The target is a DUF4351 domain-containing protein from Planktothrix agardhii.

Target sequence: MTQGRAEGRAEGRAEGRAEGRAEGIEIGQINLIKRQLKRQLGELNQSIEDSLSQLSSEQLSALAEAIFDFSSVGDLSSWLETNCPS

Starting nanobody, numbered sequentially along the chain: QVQLAESGGGLVQPGGSLRLSCSASGGIDRFTSMGWYRQAPGKQRELVASIFLGLTSLTNYADSVKGRFTISRDNVEKRVYLEMNNLKPEDTAVYYCNAYRRGVNYWGQGTQVTVSS

The two are predicted to dock like this:
């Protein structure tokens, strides 16, 4: 009984650290992609910024591949509607 | 001059299956994404499924078709497919192949899918 409680508490702390690290990595990826998009396309409106913050890891990876094809914010918006519908 | 060609539509009973195919003149490699849209009479065209054609594996499905439809690509035949299983009368529509590159959407002529007893 004491062992089971200690293992449960240790697992909870390990899961908390793993979740925090993963969350931090995703936030970093989003911020880098936003900086690249702003440099390439100019200012992004809040609606687009909010959409970017909701993307999954796979969606962010696909966006990073596609970014070289964008010439305007309209290209970004169209791409998001096709590949990242919500 | 891009031309998309759909095939595989037809009449099927409820619960049946169809496989749609789409090809593009000059191949599909130039596009970043492809997909399927459908439009029933009197309704707006809606996205059914999409597939990102880059290295990352990314597909999307309308909620109404999840678990029943599968989009895929064949790099040898240069085609995109839509496998449609457990078809329902509400899936009846004209299905359009779509391709996307640099803000431009390309469309096929459409293929009719009819699900009826």
């Amino acid at each position: 009984m004491t062992q089971g409680r200690a293992e449960g508490r240790a697992e909870g702390r390990a899961e908390g650290r793993a979740e925090g690290r993963a969350e931090g990595i995703e936030i970093g990826q989003i911020n880098l992609i936003k900086r690249q998009l702003k440099r390439q396309l100019g200012e992004l409106n809040q609606s687009i910024e909010d959409s970017l913050s909701q993307l999954s890891s796979e969606q962010l990876s696909a966006l990073a591949e596609a970014i070289f094809d964008f010439s305007s914010v309209g290209d970004l918006s169209s791409w998001l509607e096709t590949n990242c519908p919500s | 001059q891009v031309q998309l060609a759909e095939s595989g539509g037809g009449l099927v009973q409820p619960g049946g299956s169809l496989r749609l195919s789409c090809s593009a003149s000059g191949g599909i490699d130039r596009f970043t994404s492809m997909g399927w849209y459908r439009q029933a009479p009197g309704k707006q065209r809606e996205l059914v499924a999409s597939i990102f054609l880059g290295l990352t594996s990314l597909t999307n499905y309308a909620d109404s078709v999840k678990g029943r439809f599968t989009i895929s690509r064949d790099n040898v035949e240069k085609r995109v497919y839509l496998e449609m299983n457990n078809l329902k009368p509400e899936d009846t529509a004209v299905y359009y192949c779509n391709a996307y590159r640099r803000g431009v959407n390309y469309w096929g002529q459409g293929t009719q899918v009819t699900v009826s007893s």

All structures and effects described here are computed predictions, evaluated at the binding interface, and none has been measured.

For L58R, in the binder's CDR2, the takeaway is that predicted binding deteriorates. The substitution exchanges a hydrophobic side chain for a long, charged one. Neither the starting design nor this variant settles into a reliable pose, so the loss cannot be traced to a contact.

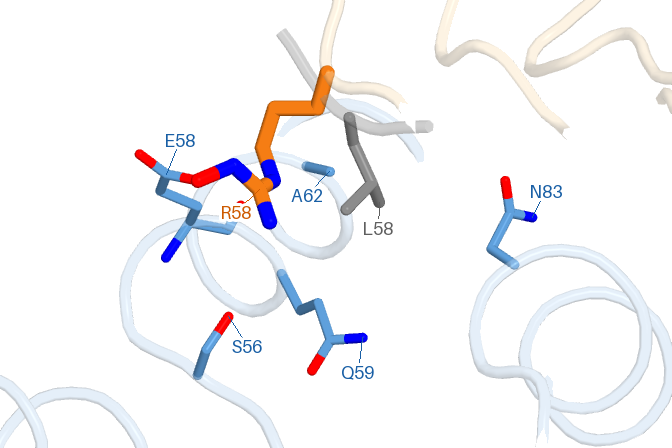
L58R near target Gln59, Ala62 and Asn83, with the old side chain in gray, the new one in orange and target residues in blue. Throughout, dashed lines are the polar contacts of just the one model drawn; the text counts only contacts that most of the models share.

With F52V in place, modelled binding is weaker than for the parent sequence, the best design so far. Valine offers this CDR2 position much less nonpolar surface than phenylalanine. That may be the cost, although the placement of both designs is uncertain.

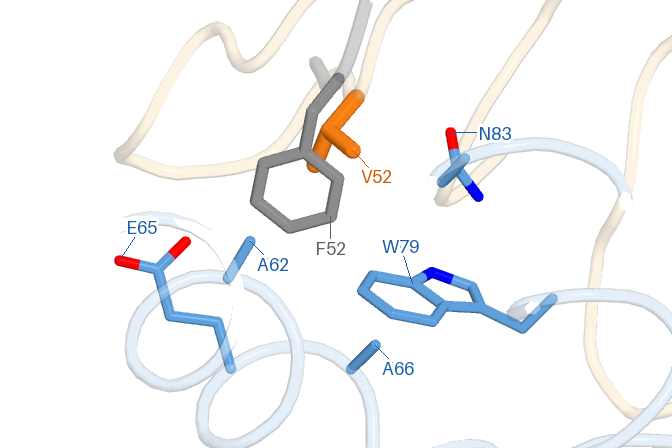
F52V with target Ala62, Glu65, Ala66 and Trp79.

Should Y100H be adopted, the target is expected to be held about equally tightly. Histidine keeps a ring and a capacity for hydrogen bonding in CDR3, but without a dependable pose the tie says little about what the position needs. Tyr100 stays.

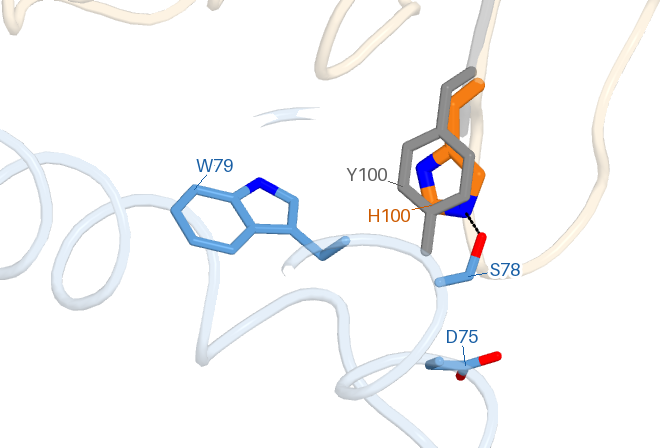
Y100H with target Asp75, Ser78 and Trp79.

Set against the parent sequence, G54S is weaker in the prediction. Serine adds a side chain to CDR2 and restricts the backbone angles open to glycine. Either could matter, but the complex is still too poorly defined to say.

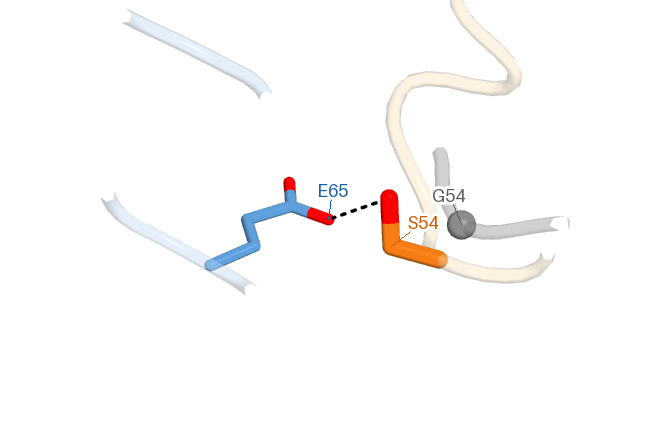
G54S with target Glu65.

The S33N variant is predicted to bind more tightly than the parent sequence. A credible pose now emerges, in which the binder's Asn33, in CDR1, forms a hydrogen bond with the target's Asn83. An amide reaches farther than a serine hydroxyl and can both donate and accept, which plausibly helps fix the binder in place. S33N is carried forward.

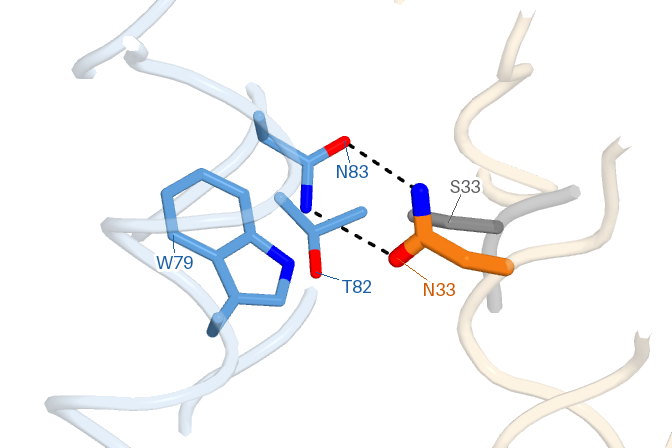
S33N with target Trp79, Thr82 and Asn83.

For L55P, computed binding improves. Leu55, in CDR2, rests against the target's Glu65 and forms a backbone hydrogen bond to it. Proline, which has no backbone NH, keeps only the packing. Nearby, the binder's Leu58 gains contact with the target's Trp79, while the binder's Thr56 leaves the target's Glu58. A small shift of the loop toward the tryptophan may outweigh the lost bond. L55P joins the parent sequence.

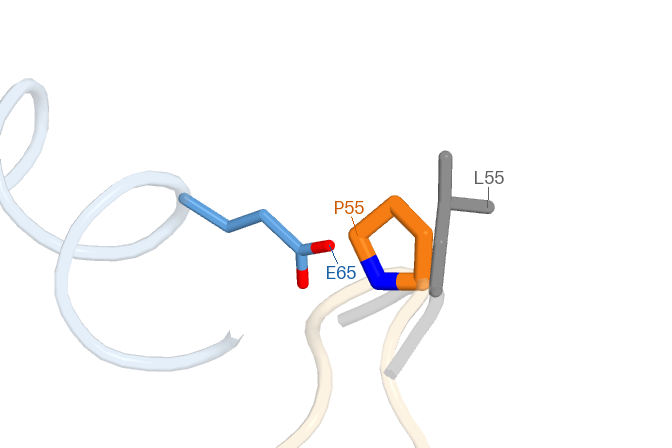
L55P with target Glu65.

With V104S in place, predicted binding is stronger than for the parent sequence. Neither valine nor serine at this CDR3 position makes a lasting contact with the target, so the contacts do not explain the gain. An indirect effect on the loop's shape is possible. V104S is kept.

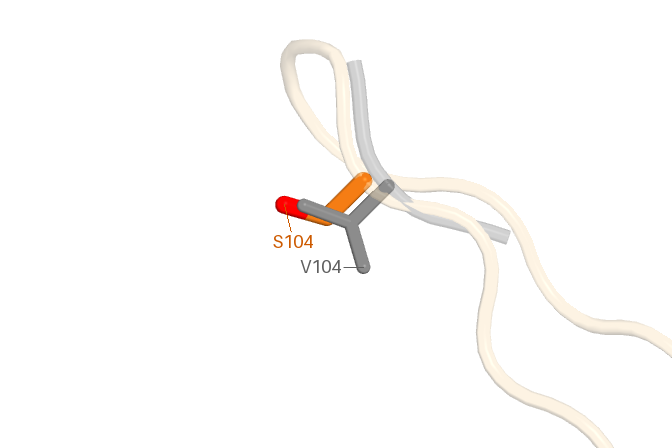
V104S, with no target residue close enough to be drawn.

Should R102K be adopted, the modelled hold on the target weakens. Arg102, in CDR3, donates hydrogen bonds to the backbone of the target's Phe68 and Asp69 and lies against Asp69 and Ser71. Lysine retains only the packing on Asp69. The binder's Thr32 also loses its hydrogen bond to Asp69, although the binder's Asn33 gains contact with the target's Thr82. Since the charge is conserved, the site appears to need the broad guanidinium group, which can bridge neighboring carbonyls. Arg102 stays.

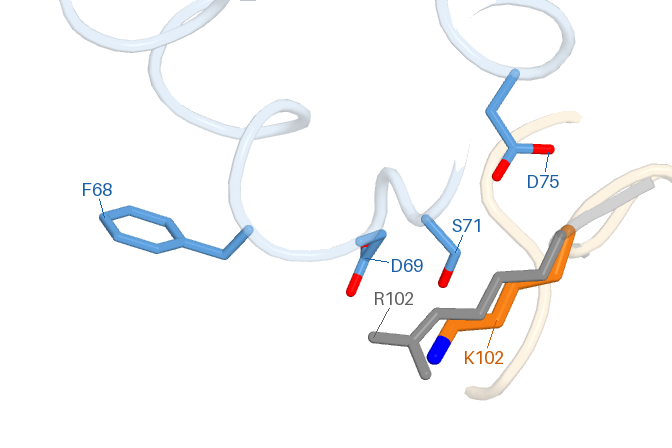
R102K with target Phe68, Asp69, Ser71 and Asp75.

Compared with the parent sequence, S50Y is predicted to be far weaker. Ser50, in CDR2, only grazes the target's Thr82, and with tyrosine the complex no longer has a reliable pose. The likely reason is that a gap adequate for serine cannot take an aromatic ring. A light contact does not always mean spare room.

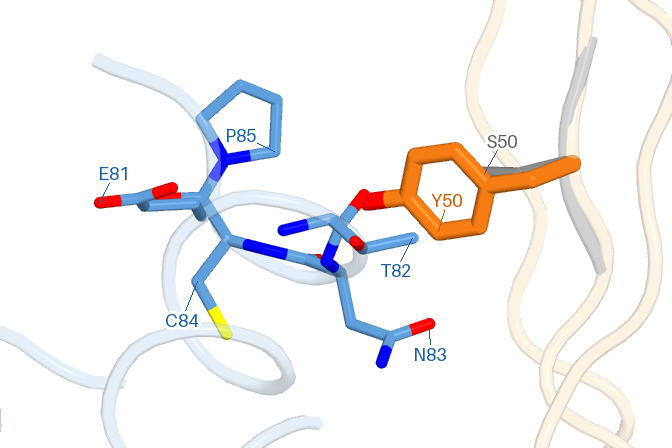
S50Y laid onto the earlier design's pose, with target Thr82, Asn83 and Pro85.

The P55L variant, a reversion, is expected to bind less tightly than the parent sequence. Leucine restores the backbone hydrogen bond to the target's Glu65, and the binder's Thr56 gains contact with the target's Ser61. However, the binder's Thr32 now only leans on the target's Asp69 and loses its hydrogen bond there, which may be the greater cost. The result agrees with the earlier preference for proline over leucine, and Pro55 stays.

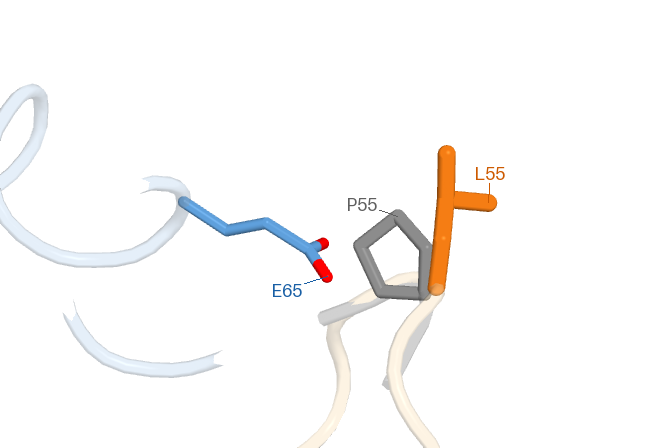
P55L with target Glu65.

For L53M, the prediction is that binding improves. This CDR2 residue has no persistent contact with the target as either leucine or methionine. The binder's Asn33 comes to rest against the target's Thr82, so the more flexible side chain may let the loops settle differently. That contact also appears in the weaker R102K variant, however, and is at best a partial explanation. L53M is carried forward.

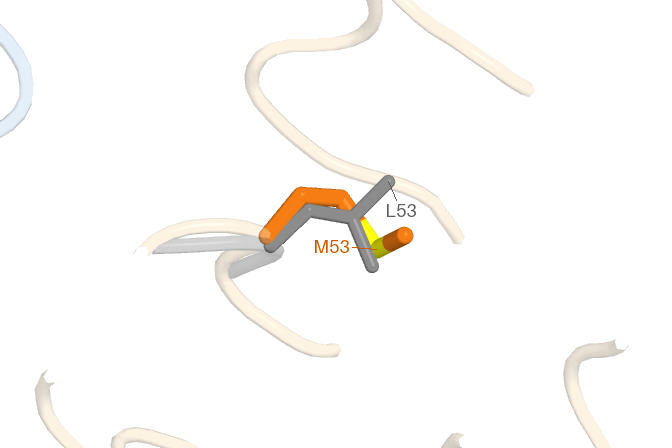
L53M, with no target residue close enough to be drawn.

With T32S in place, computed binding is much weaker than for the parent sequence. Thr32, in CDR1, forms a hydrogen bond with the target's Asp69, whereas serine makes no stable contact despite keeping a hydroxyl. The binder's Leu58 also loses its contact with the target's Trp79. Threonine's methyl group probably holds the hydroxyl in the required orientation and helps support the surrounding pose.

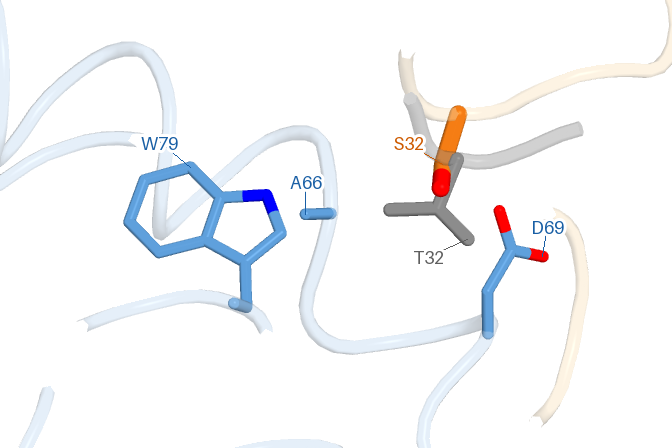
T32S with target Ala66, Asp69 and Trp79.

Should G54Y be adopted, the target is expected to be held far more weakly. Gly54 just brushes the target's Glu65, and the tyrosine variant cannot be placed with confidence. Taken with the earlier loss for serine, this suggests that the loop passes too near the target helix to carry a side chain, or needs a backbone shape that favors glycine.

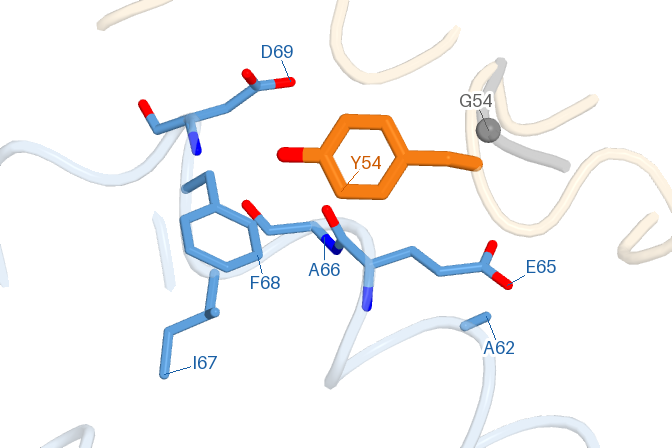
G54Y laid onto the earlier design's pose, with target Ala62, Glu65, Ala66 and Asp69.

Against the parent sequence, Y100F is much weaker in the model. Tyr100 forms a hydrogen bond with the target's Asp75 and lies against Ser78. Phenylalanine, lacking only the hydroxyl, keeps neither contact, and the binder's Arg102 loses its bond to the backbone of the target's Asp69. New hydrogen bonds, from binder Asn33 to target Trp79 and from binder Ser50 to the backbone of target Thr82, do not compensate. The hydroxyl appears to anchor CDR3. The earlier tie with histidine may reflect its polar ring, or simply the lack of a defined pose at that stage.

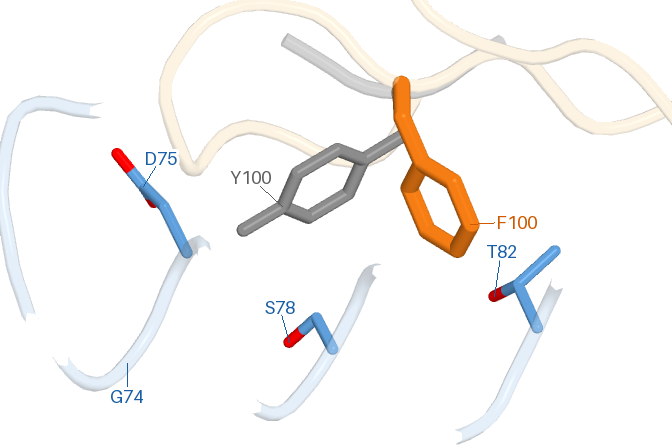
Y100F with target Gly74, Asp75, Ser78 and Thr82.

The T56I variant is predicted to bind far less tightly than the parent sequence. Thr56, in CDR2, sits against the target's Ala62 and forms hydrogen bonds to Glu65 through both its backbone and its side chain. With isoleucine, no dependable pose remains. Isoleucine keeps the branched shape but puts a larger hydrocarbon where the hydroxyl was, which probably deprives the carboxylate of a partner and crowds the helix.

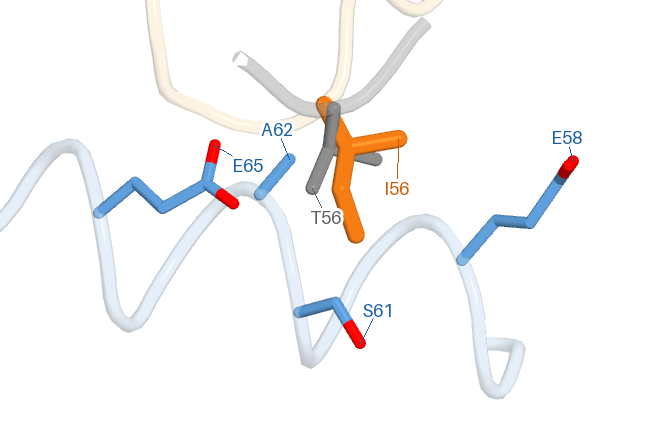
T56I laid onto the earlier design's pose, with target Ser61, Ala62 and Glu65.

For P55Y, predicted binding holds steady. Tyrosine keeps the packing on the target's Glu65 and recovers the backbone hydrogen bond. The binder's Thr56 gains contact with the target's Ser61, and the binder's Arg101 forms a salt bridge with the target's Asp69, yet these additions bring no net benefit. The position evidently has room for a large residue and does not strictly need proline's rigidity. Unlike leucine, tyrosine does not cost the binder's Thr32 its hydrogen bond, which may explain the difference between them. Pro55 is retained.

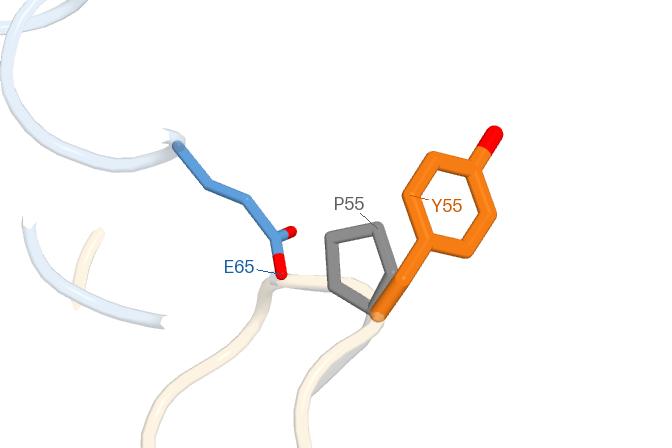
P55Y with target Glu65.

With Y100N in place, modelled binding is weaker than for the parent sequence. Asparagine keeps neither of tyrosine's contacts, with the target's Asp75 and Ser78. The losses spread: binder Gly103 gives up its backbone hydrogen bond to Asp75, binder Arg102 its bond to the backbone of target Asp69, and binder Leu58 its contact with target Trp79. Asparagine is polar but probably too short. Read with Y100F, this suggests that the site wants both the reach of a ring and a hydrogen-bonding group at its end.

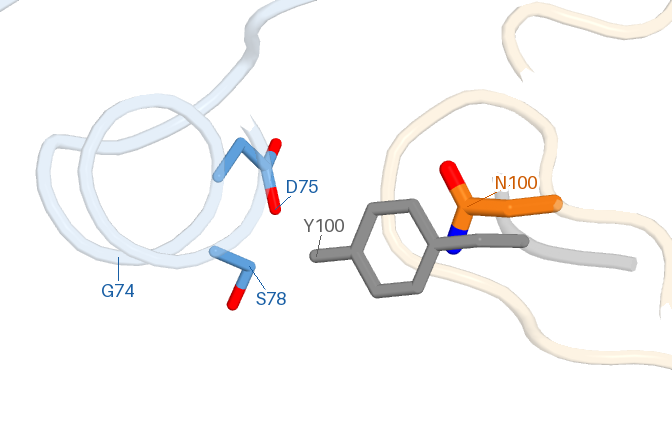
Y100N with target Gly74, Asp75 and Ser78.

Should G54L be adopted, the computed hold on the target becomes far weaker. Glycine's slight touch on the target's Glu65 gives way to a complex with no trustworthy pose. Small polar, aromatic and aliphatic replacements have now all fared worse, consistent with a need for glycine's minimal size or its backbone freedom.

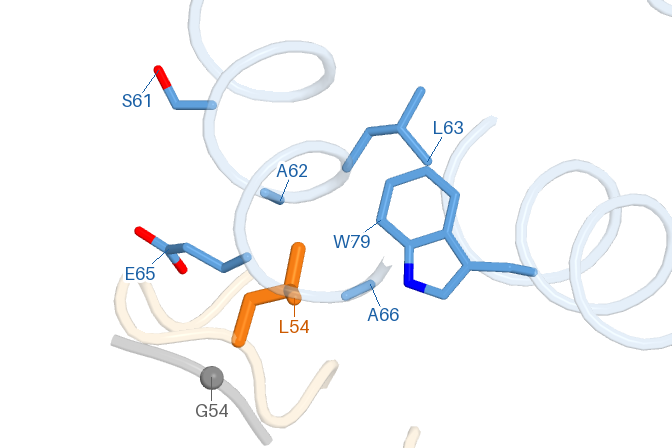
G54L laid onto the earlier design's pose, with target Ala62, Glu65, Ala66 and Trp79.

Compared with the present parent sequence, L58R is predicted to be far weaker. Leu58 nestles among the target's Gln59, Ala62, Trp79 and Asn83, and arginine leaves the binder without a reliable pose. A long, charged side chain is probably a poor fit where leucine covers an alanine and a tryptophan ring. The substitution is also unfavorable in the starting design, and the contacts now offer a reason.

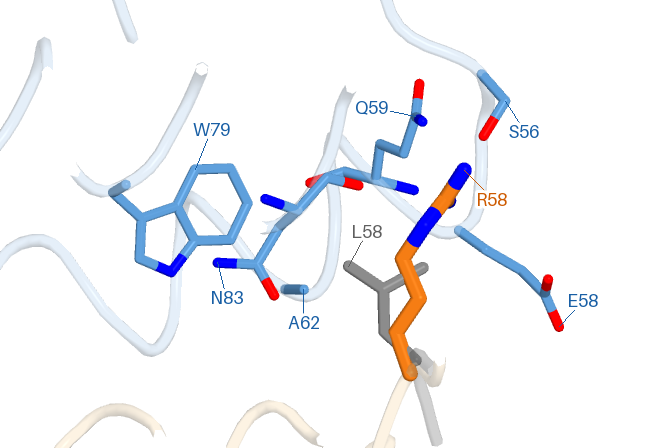
L58R laid onto the earlier design's pose, with target Gln59, Ala62, Trp79 and Asn83.

The best design overall is S33N+L53M+L55P+V104S. It is predicted to bind far better than the starting nanobody, with moderate confidence in the modelled interface.

Final sequence: QVQLAESGGGLVQPGGSLRLSCSASGGIDRFTNMGWYRQAPGKQRELVASIFMGPTSLTNYADSVKGRFTISRDNVEKRVYLEMNNLKPEDTAVYYCNAYRRGSNYWGQGTQVTVSS

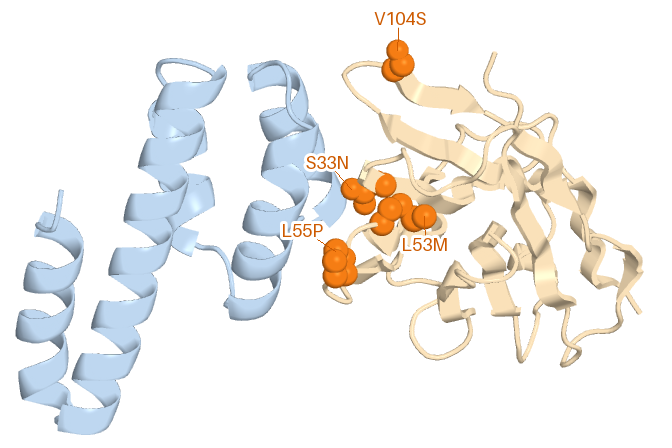
The whole final complex, with the target in pale blue, the binder in pale orange and the side chains that differ from the start as orange spheres.

The predictions favor a binder that covers the target's helical surface around Ala62, Ala66 and Trp79 with nonpolar side chains. The binder's Phe52 lies against these residues and Glu65, with Leu58 alongside. Shrinking the first to valine or charging the second with arginine is disfavored.

Around this patch, the models favor precisely placed polar groups. On the binder, Thr56 serves the target's Glu65, Thr32 serves Asp69, and Asn33 serves Asn83. In CDR3, Tyr100 and the backbone of Gly103 meet the target's Asp75, while Arg102 engages the backbone of Phe68 and Asp69. The binder's framework residue Asn60 also bonds to the backbone of the target's Thr82 and Asn83 and rests on Pro85, though no variant tests it. Close relatives are poor substitutes in these predictions: serine for Thr32, phenylalanine for Tyr100 and lysine for Arg102 all lose ground, as does the nonpolar isoleucine for Thr56.

The predictions also favor keeping glycine at binder position 54 and avoiding bulk at position 50. Position 55 is more permissive, accepting proline or tyrosine, with leucine less favored. Met53 and Ser104 are preferred without steadily touching the target, for reasons the contacts leave open.